# Side-chain replacements in a minibinder against ribulose-phosphate 3-epimerase

The target was ribulose-phosphate 3-epimerase from *Veillonella*, an enzyme of the pentose phosphate pathway.

Target sequence: MLESKISASLMCANLLTIEKDVRELEAAGVDYMHIDIMDGLFVPNIMLNNLFIEAVRSITKLPFDIHLMVMNPETKLDWFDIREGDFVSIHYESTSNVLGSLQLIEEKGAKAAVALSPATPIEILSYLLKNLSMVNIMAVNPGFAGRTMVPMTLQKLTDTRKFLDARGYHHISIEVDGNVSPENAPLMRQAGADMFVGGSSGLFCKDTSINTNVELFRKLIL

The starting design was an 89-residue minibinder: GDDDKKRKRRKKLQNLYKQWFILARVFFEAYASGDKELAKVVYRLLVRVFRKIDKVAKDDDDDDDDEFDEVSREFLIIYALVKALEEEN

Folding the sequences together gives this model.
Amino acid sequence: MLESKISASLMCANLLTIEKDVRELEAAGVDYMHIDIMDGLFVPNIMLNNLFIEAVRSITKLPFDIHLMVMNPETKLDWFDIREGDFVSIHYESTSNVLGSLQLIEEKGAKAAVALSPATPIEILSYLLKNLSMVNIMAVNPGFAGRTMVPMTLQKLTDTRKFLDARGYHHISIEVDGNVSPENAPLMRQAGADMFVGGSSGLFCKDTSINTNVELFRKLIL
Amino acid sequence: GDDDKKRKRRKKLQNLYKQWFILARVFFEAYASGDKELAKVVYRLLVRVFRKIDKVAKDDDDDDDDEFDEVSREFLIIYALVKALEEEN
Repeated sequence: MLESKISASLMCANLLTIEKDVRELEAAGVDYMHIDIMDGLFVPNIMLNNLFIEAVRSITKLPFDIHLMVMNPETKLDWFDIREGDFVSIHYESTSNVLGSLQLIEEKGAKAAVALSPATPIEILSYLLKNLSMVNIMAVNPGFAGRTMVPMTLQKLTDTRKFLDARGYHHISIEVDGNVSPENAPLMRQAGADMFVGGSSGLFCKDTSINTNVELFRKLIL
Repeated sequence: GDDDKKRKRRKKLQNLYKQWFILARVFFEAYASGDKELAKVVYRLLVRVFRKIDKVAKDDDDDDDDEFDEVSREFLIIYALVKALEEEN
């Protein structure tokens, strides 16, 4: 089983104190800064942008986990400060040129990934595997915060791990995004996830420090 | 049908028991290492999980649930340990 990684969802941080939150997350030992980009077309929300990416780059050396919830992402990759070591995920449902988009991400030196909305079957991965470093399994419909986990999420994680392993792709990470709470995370880990997007349900809790939450998460997803 | 609803409820209950035992292990490890803040955080999570278990288990017509009895006993132990932590200051 791949070593677990924590990806901290910065859209859930306090924007008024973003520098403080980013420094606390890094000091607590998260692995990635998770950046959600939303265009109002693929999802009914407009969120984060390249100015935000550049600002956070000035605070931390951690790699980014850039989640593009945008239509036709292949025409937009040059808009973002994408660096070697980053994950860049596109939604399968967002373009007719999924394979070409993954190849463009790899040409930038980043780790190409595909995100699957809850209803998208895992079998679409069959001809993408050689160009994938990670699969993001959405546990909620994209573009919404605070949603409950879609009922089949644990089974889909299990099916995805089995699908990849049966084809010899043990090295492809499975990321889970949406309602990744201390209650759900250990079940998601047992099901086969190895990257965990920590948001308002897990890392950014009103009454508990970021450091304590990261420590707890690390113990739950070993 | 009715069989499908019963199967879903049993699966939900099984997942809740898995959540309980994982969180309880983290609680006892934090307690044993003297990490009072983490132990109290996990205790609050255990309370939430127990309330869900109690609700789902009470909707089950089968009274023979050894896991519920074990979880209930373990919760009392955890409660006593947290009370002891609060008295130590």

The target site included a loop bearing P182 and E183, the helical residues P186 and L187, and a stretch from T208 to L220. Binder helices 1 and 2 lay against it. Below, residues numbered above 89 belong to the target and all others to the binder.

All structures and changes in binding were computed, and none was confirmed by measurement. Each candidate was built from and compared with the best design so far, called the template.

## L45H

L45H made predicted binding stronger. In helix 2, leucine had packed against the target's P182. Histidine kept that contact, and also packed against E183 and hydrogen-bonded to it. A ring that can both pack and donate a hydrogen bond probably suited this pairing of proline and carboxylate. Nearby, Q19 gained a hydrogen bond to N184, although V26 lost contact with K219. This candidate became the template.

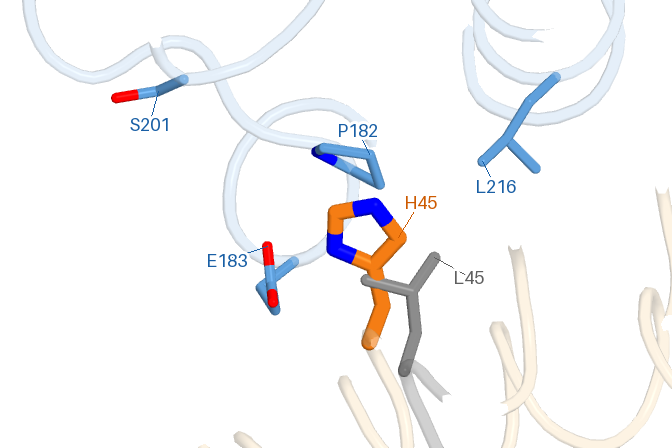
L45H beside target P182, E183, S201 and L216, with the old side chain gray, the new one orange and target residues blue. Dashes in these pictures mark polar contacts in a single prediction; the description keeps to bonds found in a majority of the models.

## V41L

Compared with the template, the binder carrying V41L showed essentially no change in predicted affinity. Valine in helix 2 packed against T208 and T212, and the longer leucine also reached N213 and L216. The extra reach brought no evident benefit, so valine stayed.

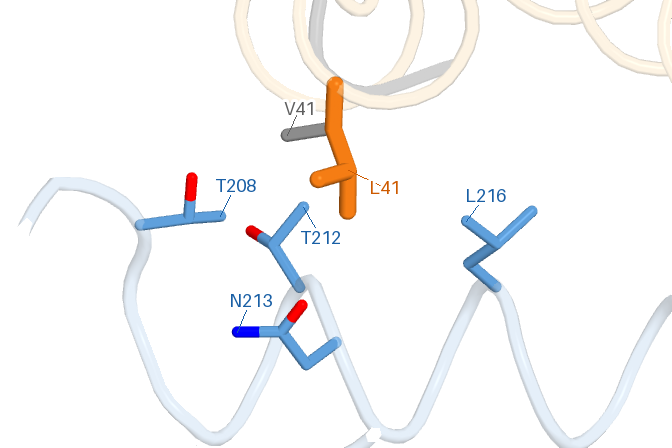
V41L with target T208, T212, N213 and L216.

## R48K

Predicted affinity after R48K was about the same. The arginine in helix 2 only grazed E183 in this template, as did lysine. Both offered a positive charge near the carboxylate, which may explain their equivalence. Arginine was retained.

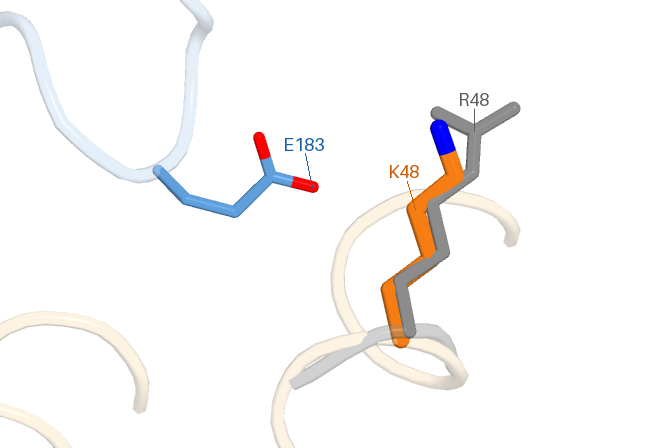
R48K near target E183.

## E37V

E37V was a neutral change in the predictions. Glutamate in helix 2 had packed against T212 and hydrogen-bonded to it, whereas valine scarcely reached it. That hydrogen bond apparently contributed little, and the template stood.

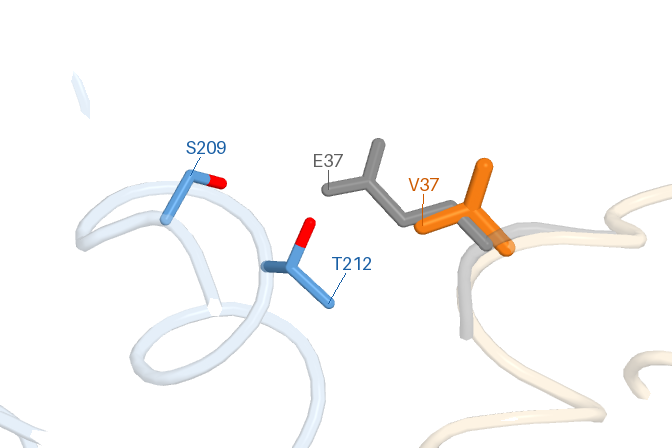
E37V with target S209 and T212.

## L23K

The L23K variant was predicted to bind far worse. Leucine in helix 1 had packed against P182, E183 and L220. Lysine kept only P182, adding a hydrogen bond to its backbone, while Q19 lost its hydrogen bonds to E183 and N184. A charged group probably fitted poorly in this largely nonpolar spot and disturbed its neighbor. Leucine stayed.

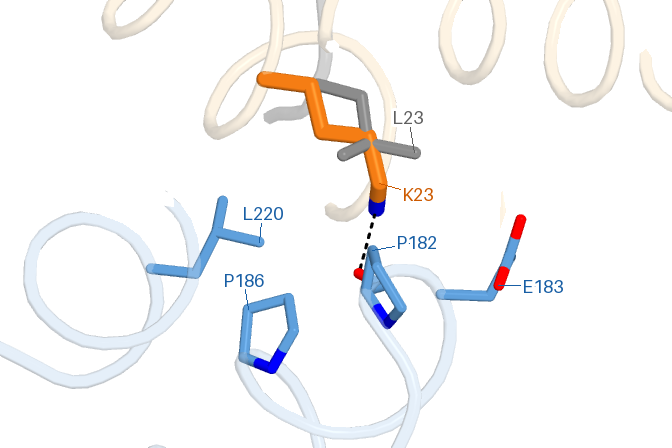
L23K among target P182, E183, P186 and L220.

## I22S

Put simply, I22S made the modelled binder hold the target more tightly. Serine in helix 1 packed against P186, as isoleucine had. Elsewhere, V26 gained packing against K219 and L220, and E37 lost its hydrogen bond to T212. The smaller side chain may have let the helix settle closer to the target. The template now carried L45H/I22S.

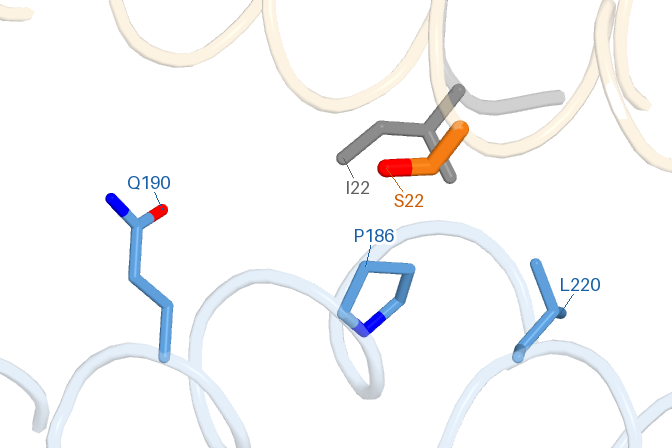
I22S with target P186, Q190 and L220.

## L38P

L38P weakened predicted binding. Leucine in helix 2 had lain against E215, L216 and K219, but proline touched only T212, and V41 lost its own contact there. Proline is short and lacks the backbone NH used in helical hydrogen bonding, so both lost packing and distortion were plausible causes. It was not kept.

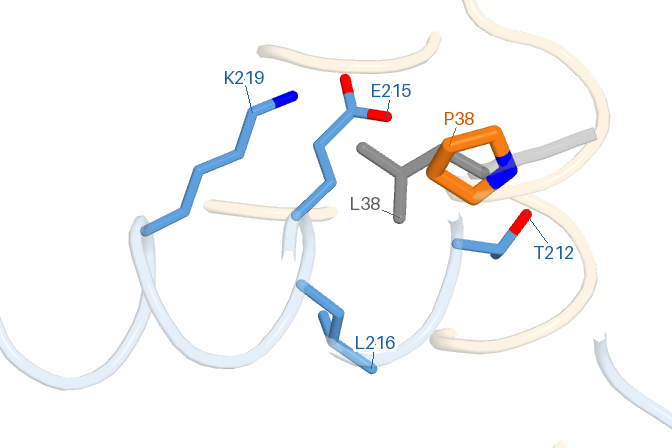
L38P with target T212, E215, L216 and K219.

## Q19N

Relative to the template, Q19N caused a large loss of predicted affinity. Glutamine in helix 1 had hydrogen-bonded to N184 and the E183 backbone while packing against E183 and L187. Asparagine, one methylene shorter, bonded to the backbone of P182 and E183 but lost N184 and L187. The K18 contact with L187 and the L23 contact with P182 also disappeared. The amide evidently needed the right reach, and glutamine stayed.

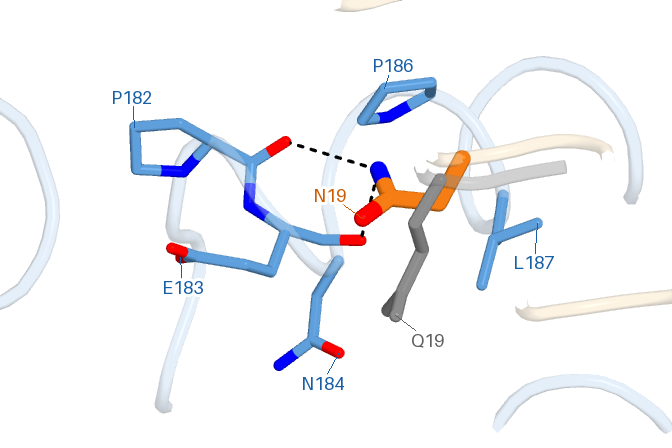
Q19N with target P182, E183, N184, P186 and L187.

## D35N

After D35N, computed affinity was essentially unchanged. This loop aspartate had sat near the like charge of E215, and asparagine replaced that pairing with a hydrogen bond. The chemistry looked favorable, but the contacts did not explain the absence of a gain. Aspartate remained.

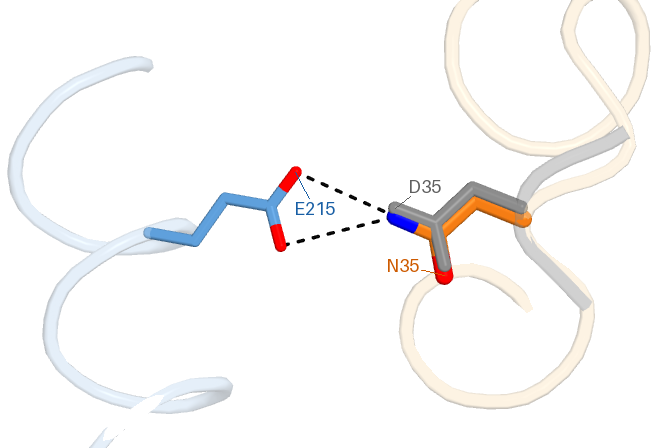
D35N beside target E215.

## L38M

The prediction for L38M was neutral. Methionine kept leucine's packing against E215 and L216 and exchanged K219 for T212. Read alongside L38P, this suggested that a sizeable, helix-compatible hydrophobic residue mattered more than the K219 contact. The template was unchanged.

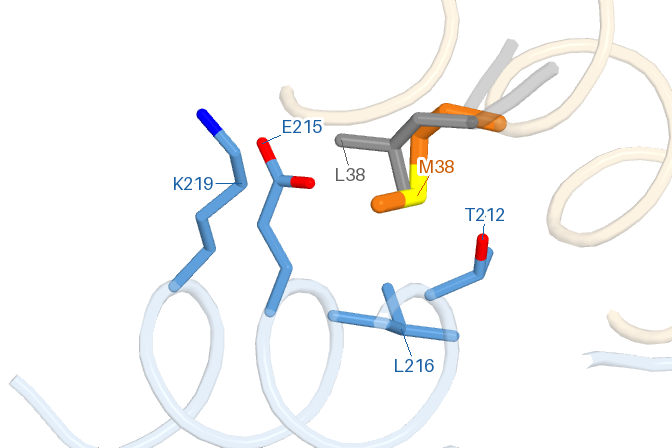
L38M with target T212, E215, L216 and K219.

## K11E

The K11E variant was expected to bind about as well as the template. Neither side chain at this helix 1 position made a lasting target contact, which probably explained why charge reversal was tolerated. Lysine stayed.

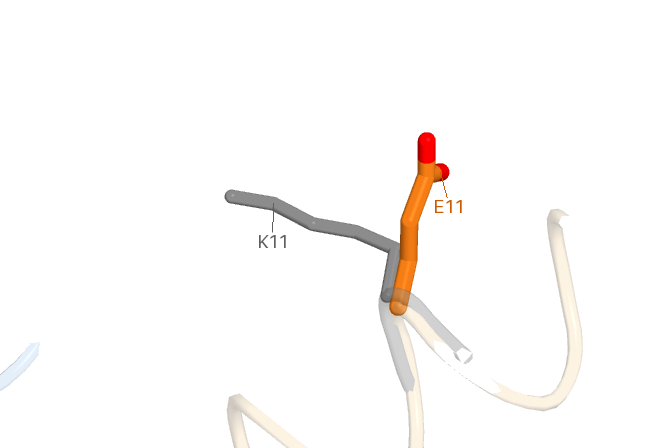
K11E, with no target residue close enough to be drawn.

## E37I

With E37I, the modelled binder held the target much as before. Glutamate packed against T212 in this template, while isoleucine only brushed it. As with valine, a branched hydrophobic residue found little to engage, and it was not adopted.

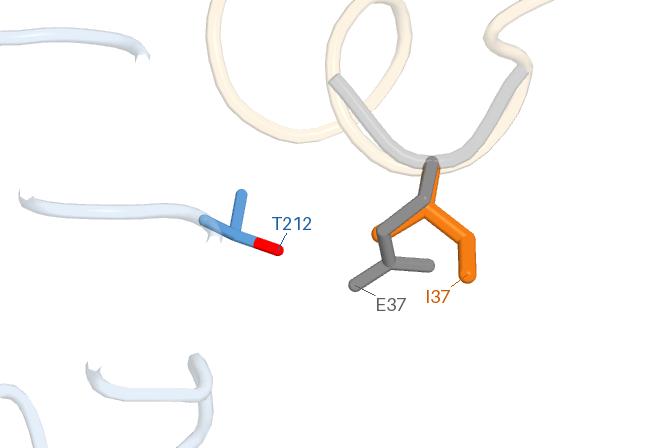
E37I near target T212.

## V26N

V26N made predicted binding far weaker. Valine in helix 1 had packed against K219 and L220. Asparagine touched L216 instead, and L38 also lost K219. The amide formed no hydrogen bond with the target, so it probably paid for shedding water without compensation. Valine was retained.

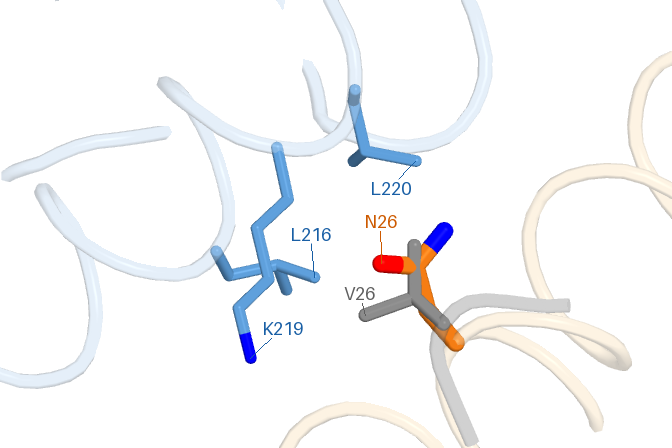
V26N with target L216, K219 and L220.

## R44E

Compared with the template, R44E left predicted affinity about level. Arginine in helix 2 had hydrogen-bonded to T208, whereas glutamate made no persistent target contact. That bond seemed dispensable, although new contacts from E37 and L38 to T212 may have offset its loss. Arginine stayed.

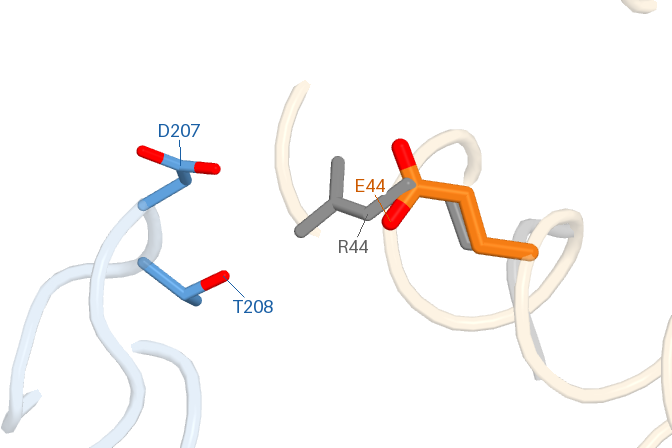
R44E near target D207 and T208.

## N15R

Expected affinity after N15R showed no real change. Asparagine in helix 1 packed against L187, and arginine did so while also reaching P151. As at position 41, a longer reach brought no clear return, and the template stood.

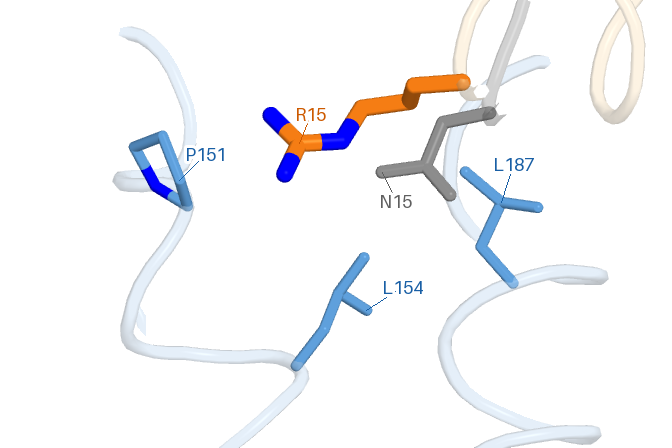
N15R with target P151, L154 and L187.

## L23Y

L23Y was a large setback in the predictions. Tyrosine kept leucine's packing against P182 and L220 and added hydrogen bonds to the backbone of P182 and E183. E29 even gained a salt bridge to K219. However, Q19 lost its bond to N184, and V41 lost T208 and T212. Like lysine, this longer, polar-tipped residue appeared to unsettle the surrounding fit. It was not kept.

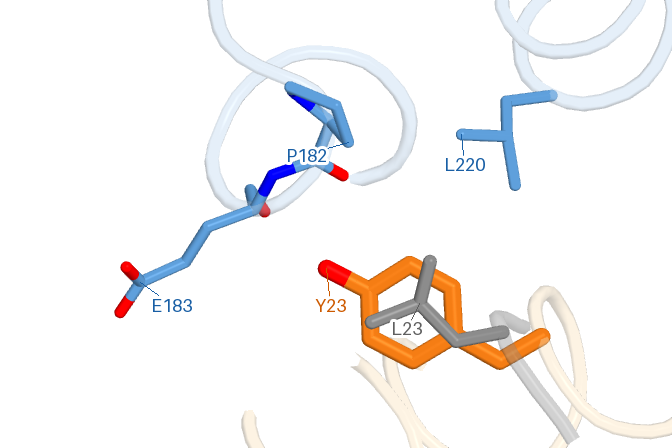
L23Y with target P182, E183 and L220.

## Q19R

The Q19R variant was predicted to bind worse. Arginine reproduced glutamine's contacts with E183, N184 and L187, and K52 gained a salt bridge to E183, while H45 lost its packing there. These changes did not clearly explain the decline. Together with Q19N, the result suggested that glutamine's length and neutral amide were a particularly good match, and it was retained.

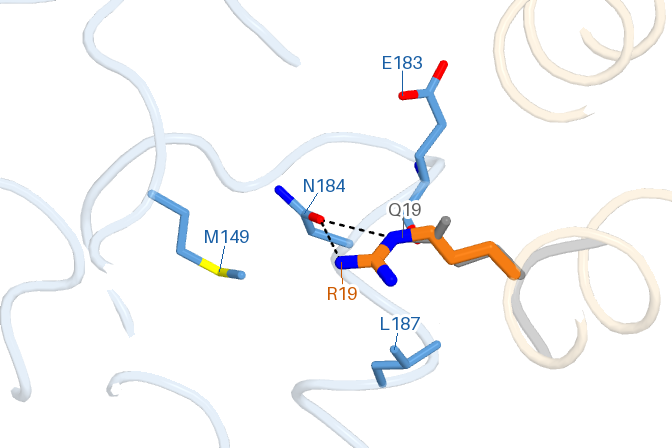
Q19R with target M149, E183, N184 and L187.

## The resulting design

The best design carried L45H/I22S. Its predicted binding was far better than that of the starting design, and its interface was modelled with confidence.

Final sequence: GDDDKKRKRRKKLQNLYKQWFSLARVFFEAYASGDKELAKVVYRHLVRVFRKIDKVAKDDDDDDDDEFDEVSREFLIIYALVKALEEEN

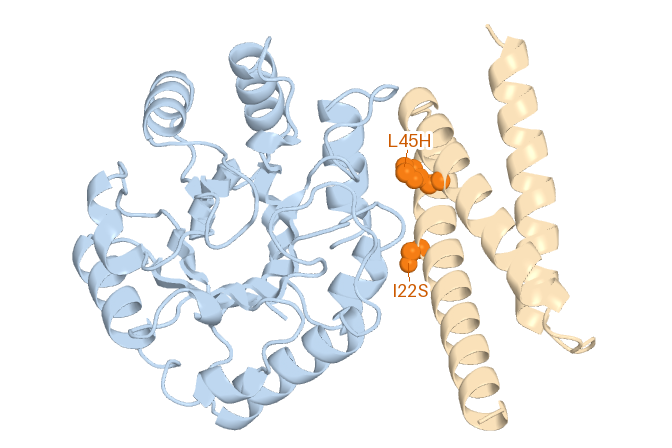
The final complex, with the target pale blue, the binder pale orange and the changed side chains as orange spheres.

## What the target asked of a binder

Around target P182 to L187, the predictions favored closely fitted polar residues. Glutamine at binder position 19 bonded to N184 and the E183 backbone, histidine at 45 engaged P182 and E183, and a small serine at 22 faced P186.

Toward target L216, K219 and L220, they favored aliphatic packing, with leucine at 23, valine at 26, and leucine or methionine at 38. Positions 11, 15, 35, 37, 41, 44 and 48 tolerated the replacements tried without benefiting from them.

The predictions disfavored long, polar-tipped residues at 23, asparagine at 26, proline at 38, and either a shorter amide or arginine at 19. New hydrogen bonds did not rescue a candidate when the neighboring fit was disturbed.